The target is a bacterial DUF3795 domain-containing protein: MKEMISFCGLTCHKCPIYLVTREKDSKKQRQIRAEIAQKINEIYKEKMKAEDITDCDGCKAEGARLFSGCKKCEIRKCAKGKAIENCAYCNEYPCGKLEKFFATDTEAKARLDVIRSRLI

The starting binder was a nanobody: QVQLVESGGGLVQPGGSLRLSCAASGINFRGAVMGWYRQAPGKQRELVARSYRRGSTEYADSVKGRFTISRDNDKSTVYLQMNSLKPEDTAVYYCNIARLSWSEWGVYDSWGQGTQVTVSS

The site was largely helical. Target Pro16, Ile17, Ile36, Ile40, Ile43 and Tyr44 offered nonpolar surface, flanked by Lys39, Lys45 and Glu46, while a second stretch ran from Glu99 to Glu107. The nanobody met it mainly through CDR2 and CDR3. Numbering is sequential along each chain rather than by an antibody scheme, and substitutions always refer to the binder. All structures and binding outcomes here were computed, and none was measured. Each round was compared with the reference, the best design up to that point.

Round 1 tested Trp105Asp in CDR3, where the indole lay against target Pro16, Ile36 and Lys39. The variant was a far poorer predicted binder. It had no reliable pose, probably because a small carboxylate could not cover a mostly nonpolar patch.

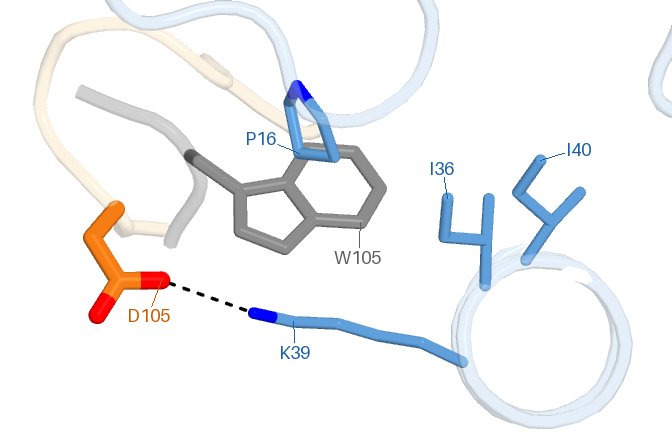
Trp105Asp beside target Pro16, Ile36, Lys39 and Ile40, with the old side chain gray, the new one orange and target residues blue. These views use one predicted model apiece and draw its polar contacts as dashes; only those that persist from model to model count as bonds in the text.

In round 2, Trp102Arg replaced a CDR3 ring that rested on target Leu10, Ile17 and Ile40. This was expected to reduce affinity sharply. The complex could not be placed with confidence, and a charge likely suited these aliphatic neighbors poorly.

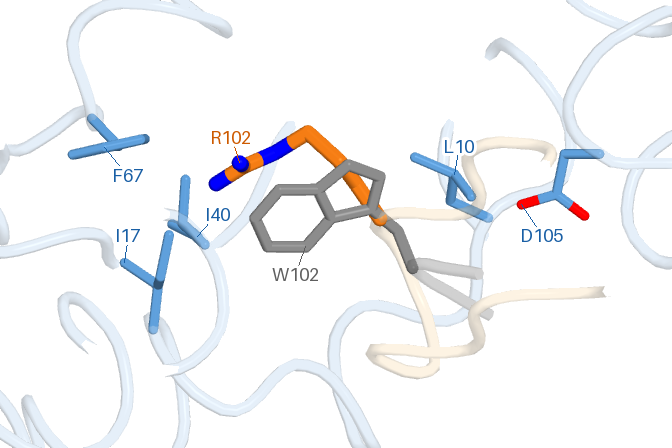
Trp102Arg overlaid on the reference pose, near target Leu10, Ile17 and Ile40.

Round 3 combined Tyr52His/Leu100Tyr. Tyr52 in CDR2 touched target Tyr44 and Lys45, while Leu100 in CDR3 contacted target Lys39, Ile43 and Tyr44 and hydrogen-bonded to Tyr44 through its backbone. The pair ranked far lower. No clear binding mode emerged, and either lost surface at 52 or crowding at 100 could have been responsible.

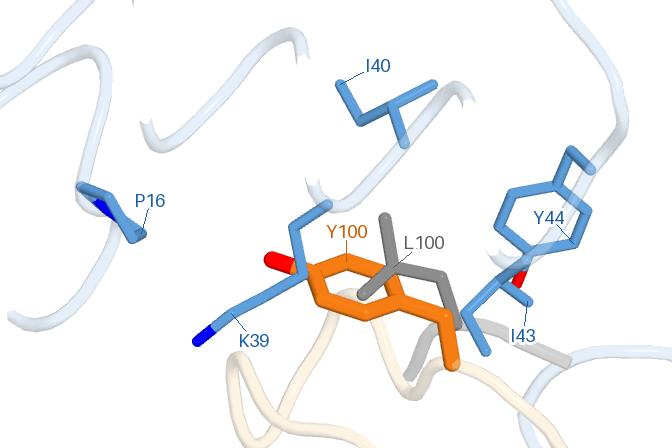
Leu100Tyr among target Lys39, Ile40, Ile43 and Tyr44.

Round 4, Trp102Val/Trp105Ser, exchanged both tryptophans that covered the target's nonpolar surface around Pro16 and Ile17. It underperformed badly in silico. The pose became uncertain, presumably because two short side chains could not fill the space of two indoles.

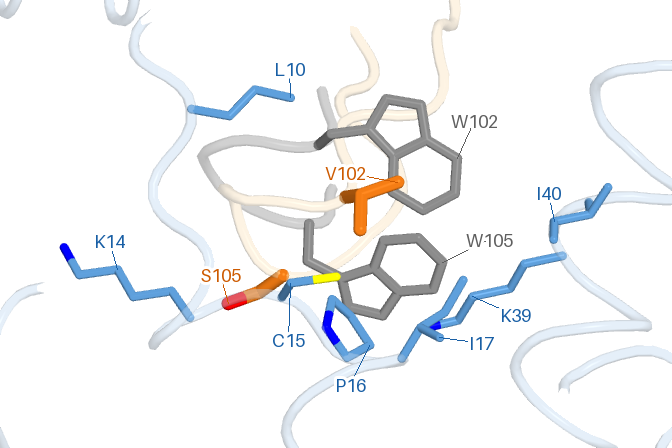
Trp102Val/Trp105Ser near target Leu10, Pro16, Ile17, Lys39 and Ile40.

Round 5 tried Thr57Gln/Glu104Asp. Thr57 in CDR2 grazed target Lys45, and Glu104 in CDR3 lay against target Glu107 and formed a salt bridge with target Arg111. Predicted binding was essentially unchanged, and the reference stayed. Neither new residue held a consistent contact, which suggested that the salt bridge was dispensable.

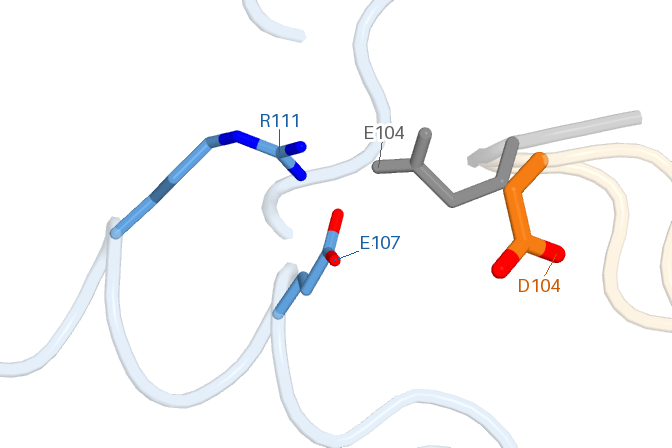
Glu104Asp beside target Glu107 and Arg111.

Round 6 paired Arg53Leu/Leu100Arg. Arg53 in CDR2 leaned on target Tyr44 and formed a salt bridge with Glu46, while Leu100 sat by target Ile43 and Tyr44. The combination was expected to hurt greatly. It gave no dependable pose, and the effects of removing one charge and introducing another could not be separated.

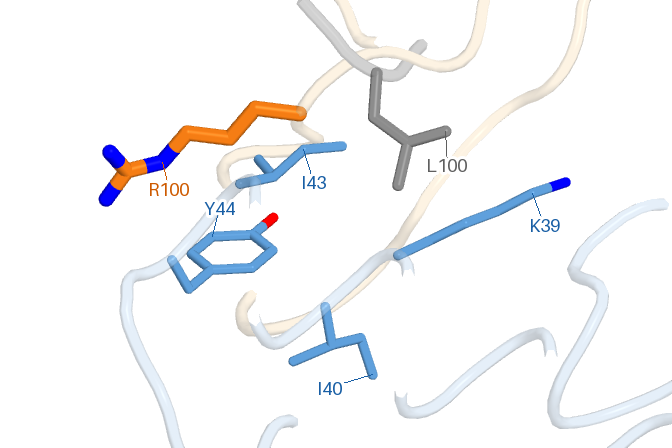
Leu100Arg near target Lys39, Ile40, Ile43 and Tyr44.

In round 7, Ser101Met altered a CDR3 residue that only brushed target Asp105. The variant ranked far lower and lacked a settled pose. So light a contact did not explain the loss, though methionine may have been too large for this part of the loop.

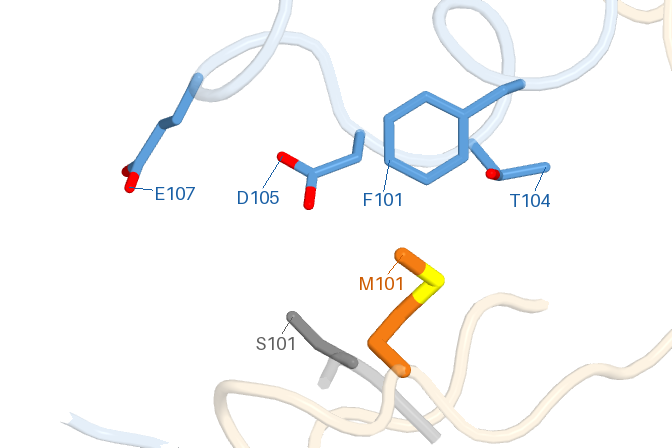
Ser101Met near target Phe101, Thr104, Asp105 and Glu107.

Round 8 introduced Gly26Arg/Arg54Leu. Gly26 in CDR1 skimmed target Ala103, and Arg54 in CDR2 lay against target Glu46 in a salt bridge. The pair outperformed in silico and became the reference. Arg26 lightly touched target Glu99, Lys100 and Ala103, Leu54 kept contact with Glu46 without the charge pairing, and binder Tyr108 gained contact with target Thr104. The binder may have seated better near that threonine, but neither substitution could be credited alone.

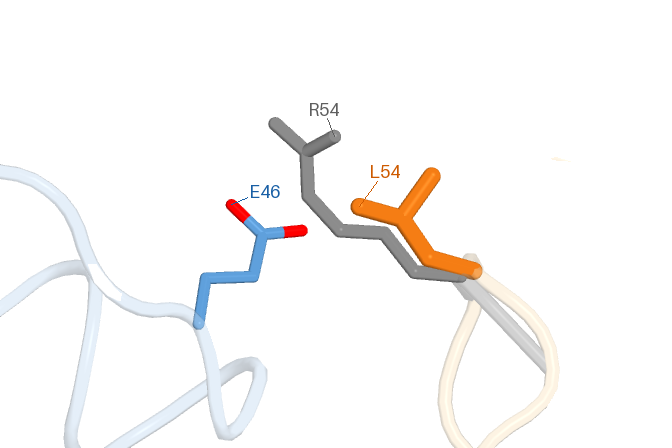
Arg54Leu beside target Glu46, with the earlier binder overlaid on the new pose.

Round 9 tested Ile27Glu in CDR1, where the isoleucine rested on target Thr104. It was expected to reduce affinity. Glu27 made only glancing contact with target Ala103 and Thr104, and binder Trp102 lost its contact with target Leu10. A carboxylate probably fitted these small side chains less well than a branched hydrocarbon.

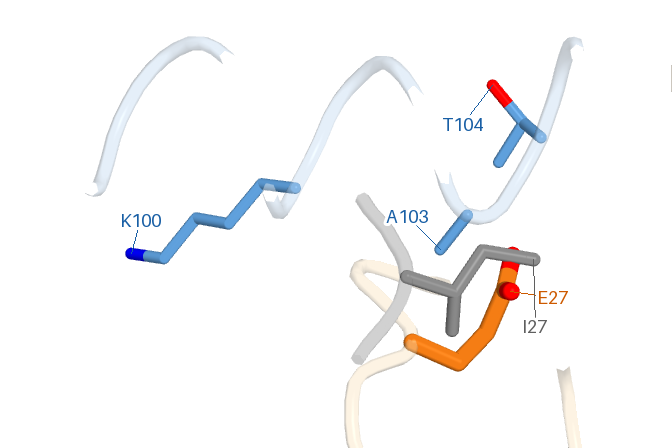
Ile27Glu near target Lys100, Ala103 and Thr104.

Round 10 combined Glu104Asp/Tyr108Ile in CDR3. Binder Glu104 now sat near the like charge of target Glu107, and Tyr108 lay on target Thr104. This was a much poorer predicted binder, with no trustworthy pose. Since Glu104Asp had been tolerated in round 5, loss of the ring at 108 was the likelier cause, although the background differed.

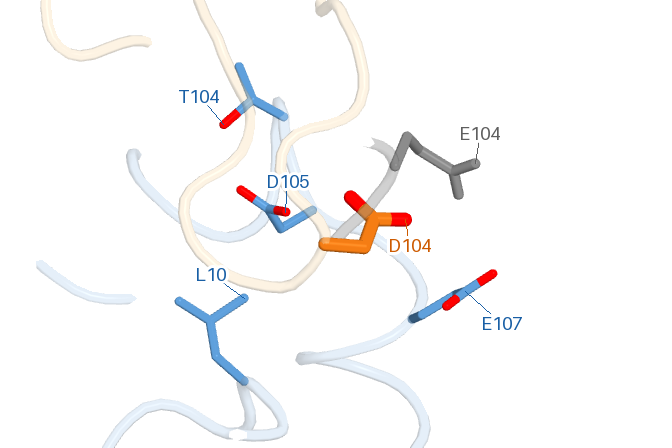
Glu104Asp overlaid on the reference pose, near target Thr104, Asp105 and Glu107.

In round 11, Trp105Leu replaced the indole spanning target Pro16, Ile36 and Lys39, at a position whose backbone also hydrogen-bonded to Lys39. The variant ranked lower. Leucine kept Pro16 and the hydrogen bond but lost the packing against Ile36 and Lys39. Alongside round 1, this suggested that the patch needed breadth as well as nonpolar character.

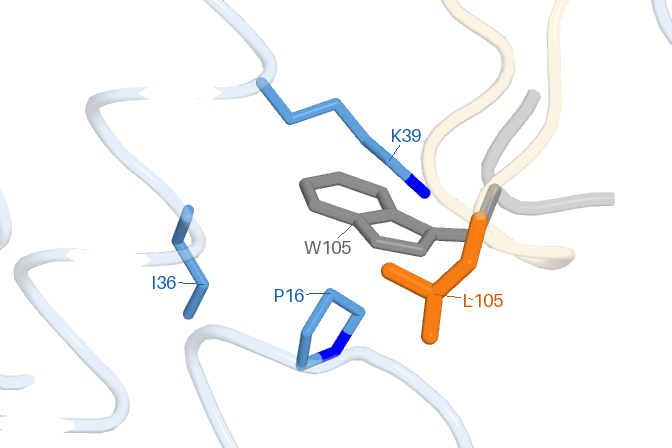
Trp105Leu against target Pro16, Ile36 and Lys39.

Round 12 tried Tyr52Gly/Trp105Leu, changing both that tryptophan and the tyrosine that touched target Tyr44 and Lys45. It underperformed severely in silico, leaving the pose unresolved. The drop exceeded that for Trp105Leu alone, so the ring at 52 probably supplied useful packing.

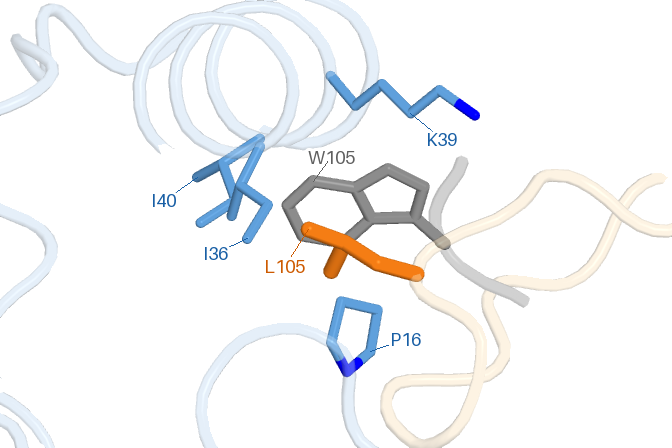
Trp105Leu near target Pro16, Ile36, Lys39 and Ile40.

Round 13 made Leu100Arg alone, where the leucine contacted target Ile43 and Tyr44. It was expected to reduce affinity greatly. No convincing complex was obtained, likely because a long, charged side chain fitted this nonpolar spot poorly. That substitution could have accounted for round 6, leaving the value of Arg53 open.

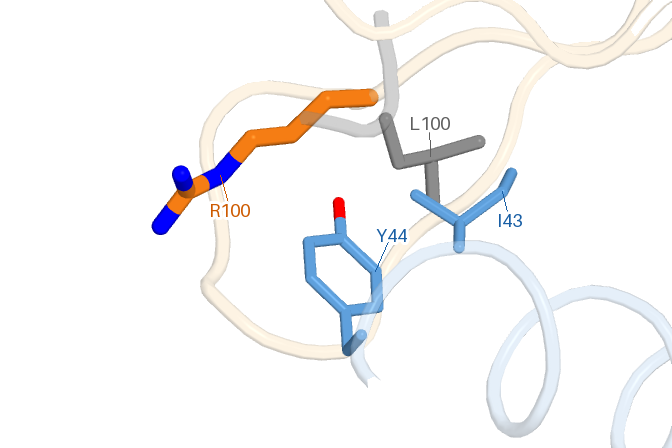
Leu100Arg beside target Ile43 and Tyr44.

Round 14 changed CDR1 with Ile27His/Asn28Arg. Ile27 rested on target Thr104, and Asn28 just reached target Lys100. The pair ranked far lower. Its placement was uncertain, and either a more polar residue at 27 or repulsion between Arg28 and the lysine might have contributed.

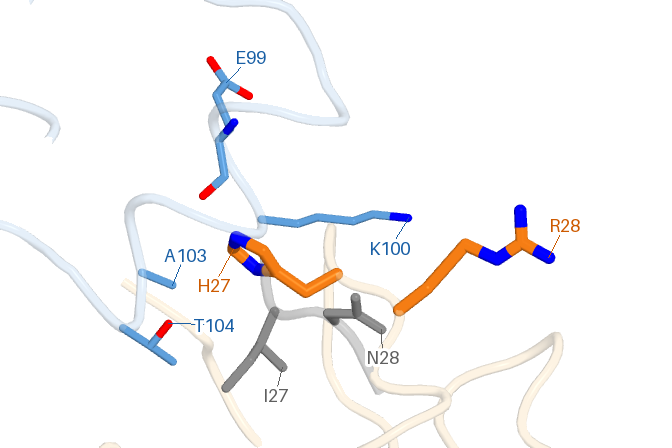
Ile27His/Asn28Arg overlaid on the reference pose, near target Glu99, Lys100, Ala103 and Thr104.

In round 15, Tyr108Trp exchanged the CDR3 ring lying on target Thr104. It was expected to enhance affinity and was carried forward. Trp108 retained that contact, while binder Trp102 gained a backbone hydrogen bond to target Asp105 and binder Ser103 settled against the same aspartate. The broader ring may have steadied the loop against the target.

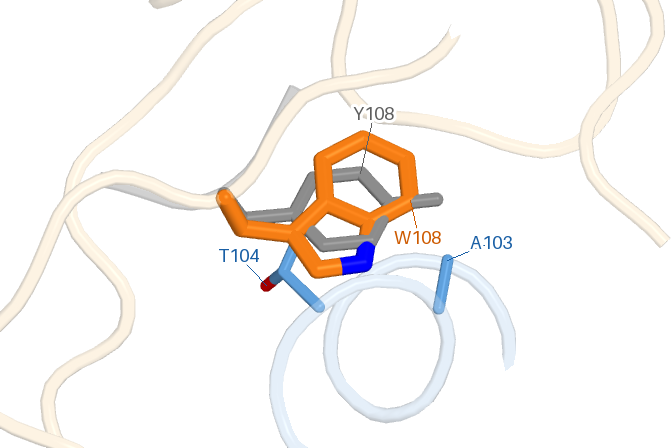
Tyr108Trp beside target Ala103 and Thr104.

Round 16 tested Ser56Arg/Leu100Gly. Ser56 in CDR2 brushed target Lys45, and Leu100 covered target Ile43 and Tyr44. The result was a far poorer predicted binder without a well-defined pose. Glycine removed the packing and arginine placed a positive charge near a lysine, so either could have been at fault.

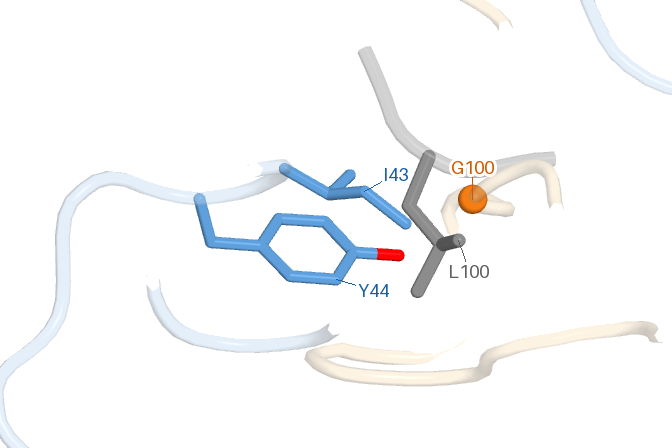
Leu100Gly beside target Ile43 and Tyr44.

Round 17 made Arg99Ala in CDR3, where the arginine lay against target Thr104. It outperformed in silico and became the reference. Ala99 made only faint contact with target Ile43, Tyr44 and Thr104. Those contacts hardly explained the gain, though removing a bulky, unpaired charge may have eased the fit.

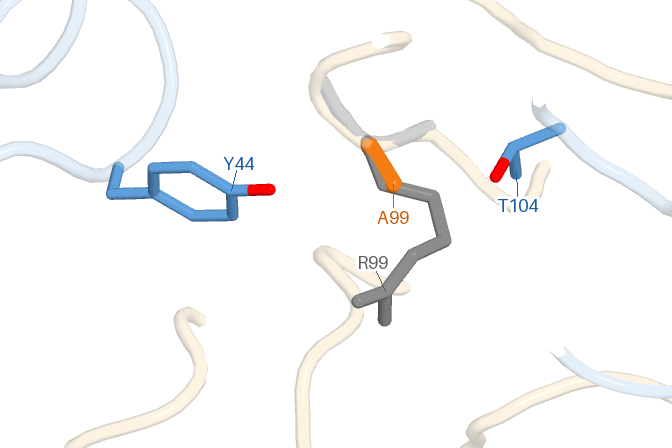
Arg99Ala between target Tyr44 and Thr104.

The best design overall carried Gly26Arg/Arg54Leu/Arg99Ala/Tyr108Trp and ranked far higher than the start, with a confidently predicted interface: QVQLVESGGGLVQPGGSLRLSCAASRINFRGAVMGWYRQAPGKQRELVARSYRLGSTEYADSVKGRFTISRDNDKSTVYLQMNSLKPEDTAVYYCNIAALSWSEWGVWDSWGQGTQVTVSS

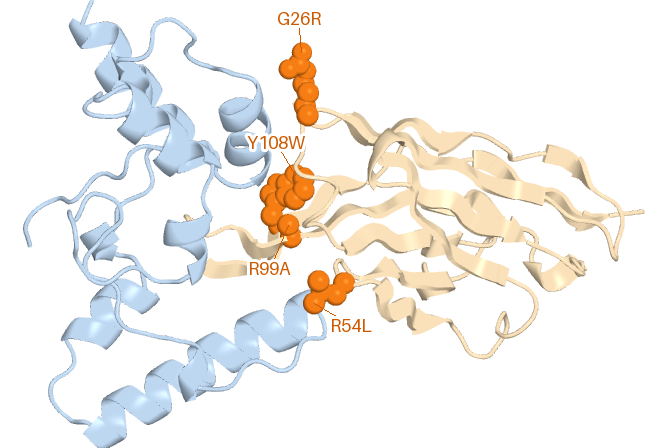
The final complex, with the target pale blue, the binder pale orange and side chains that differ from the start as orange spheres.

For this target, the predictions favored broad nonpolar coverage from CDR3: binder Trp102 on target Leu10 and Ile17, Trp105 across target Pro16, Ile36 and Lys39, and Leu100 on target Ile43 and Tyr44. Binder Val33, Tyr52 and Arg53 also surrounded that tyrosine, with Arg53 pairing with target Glu46.

Along target Ala103 to Asp105, they favored nonpolar Ile27, small residues at binder positions 99 and 101, and a large aromatic at 108. In the final model, Trp108 and Ser101 hydrogen-bonded to the backbone of target Ala103 and Thr104, respectively, and Ser103 hydrogen-bonded to target Asp105.

The predictions argued against charge at binder positions 27, 100, 102 and 105, a smaller side chain at 105, and bulk at 101. The starting salt bridges from binder positions 54 and 104 appeared expendable, so close nonpolar fit seemed to matter more than charge pairing at the rim.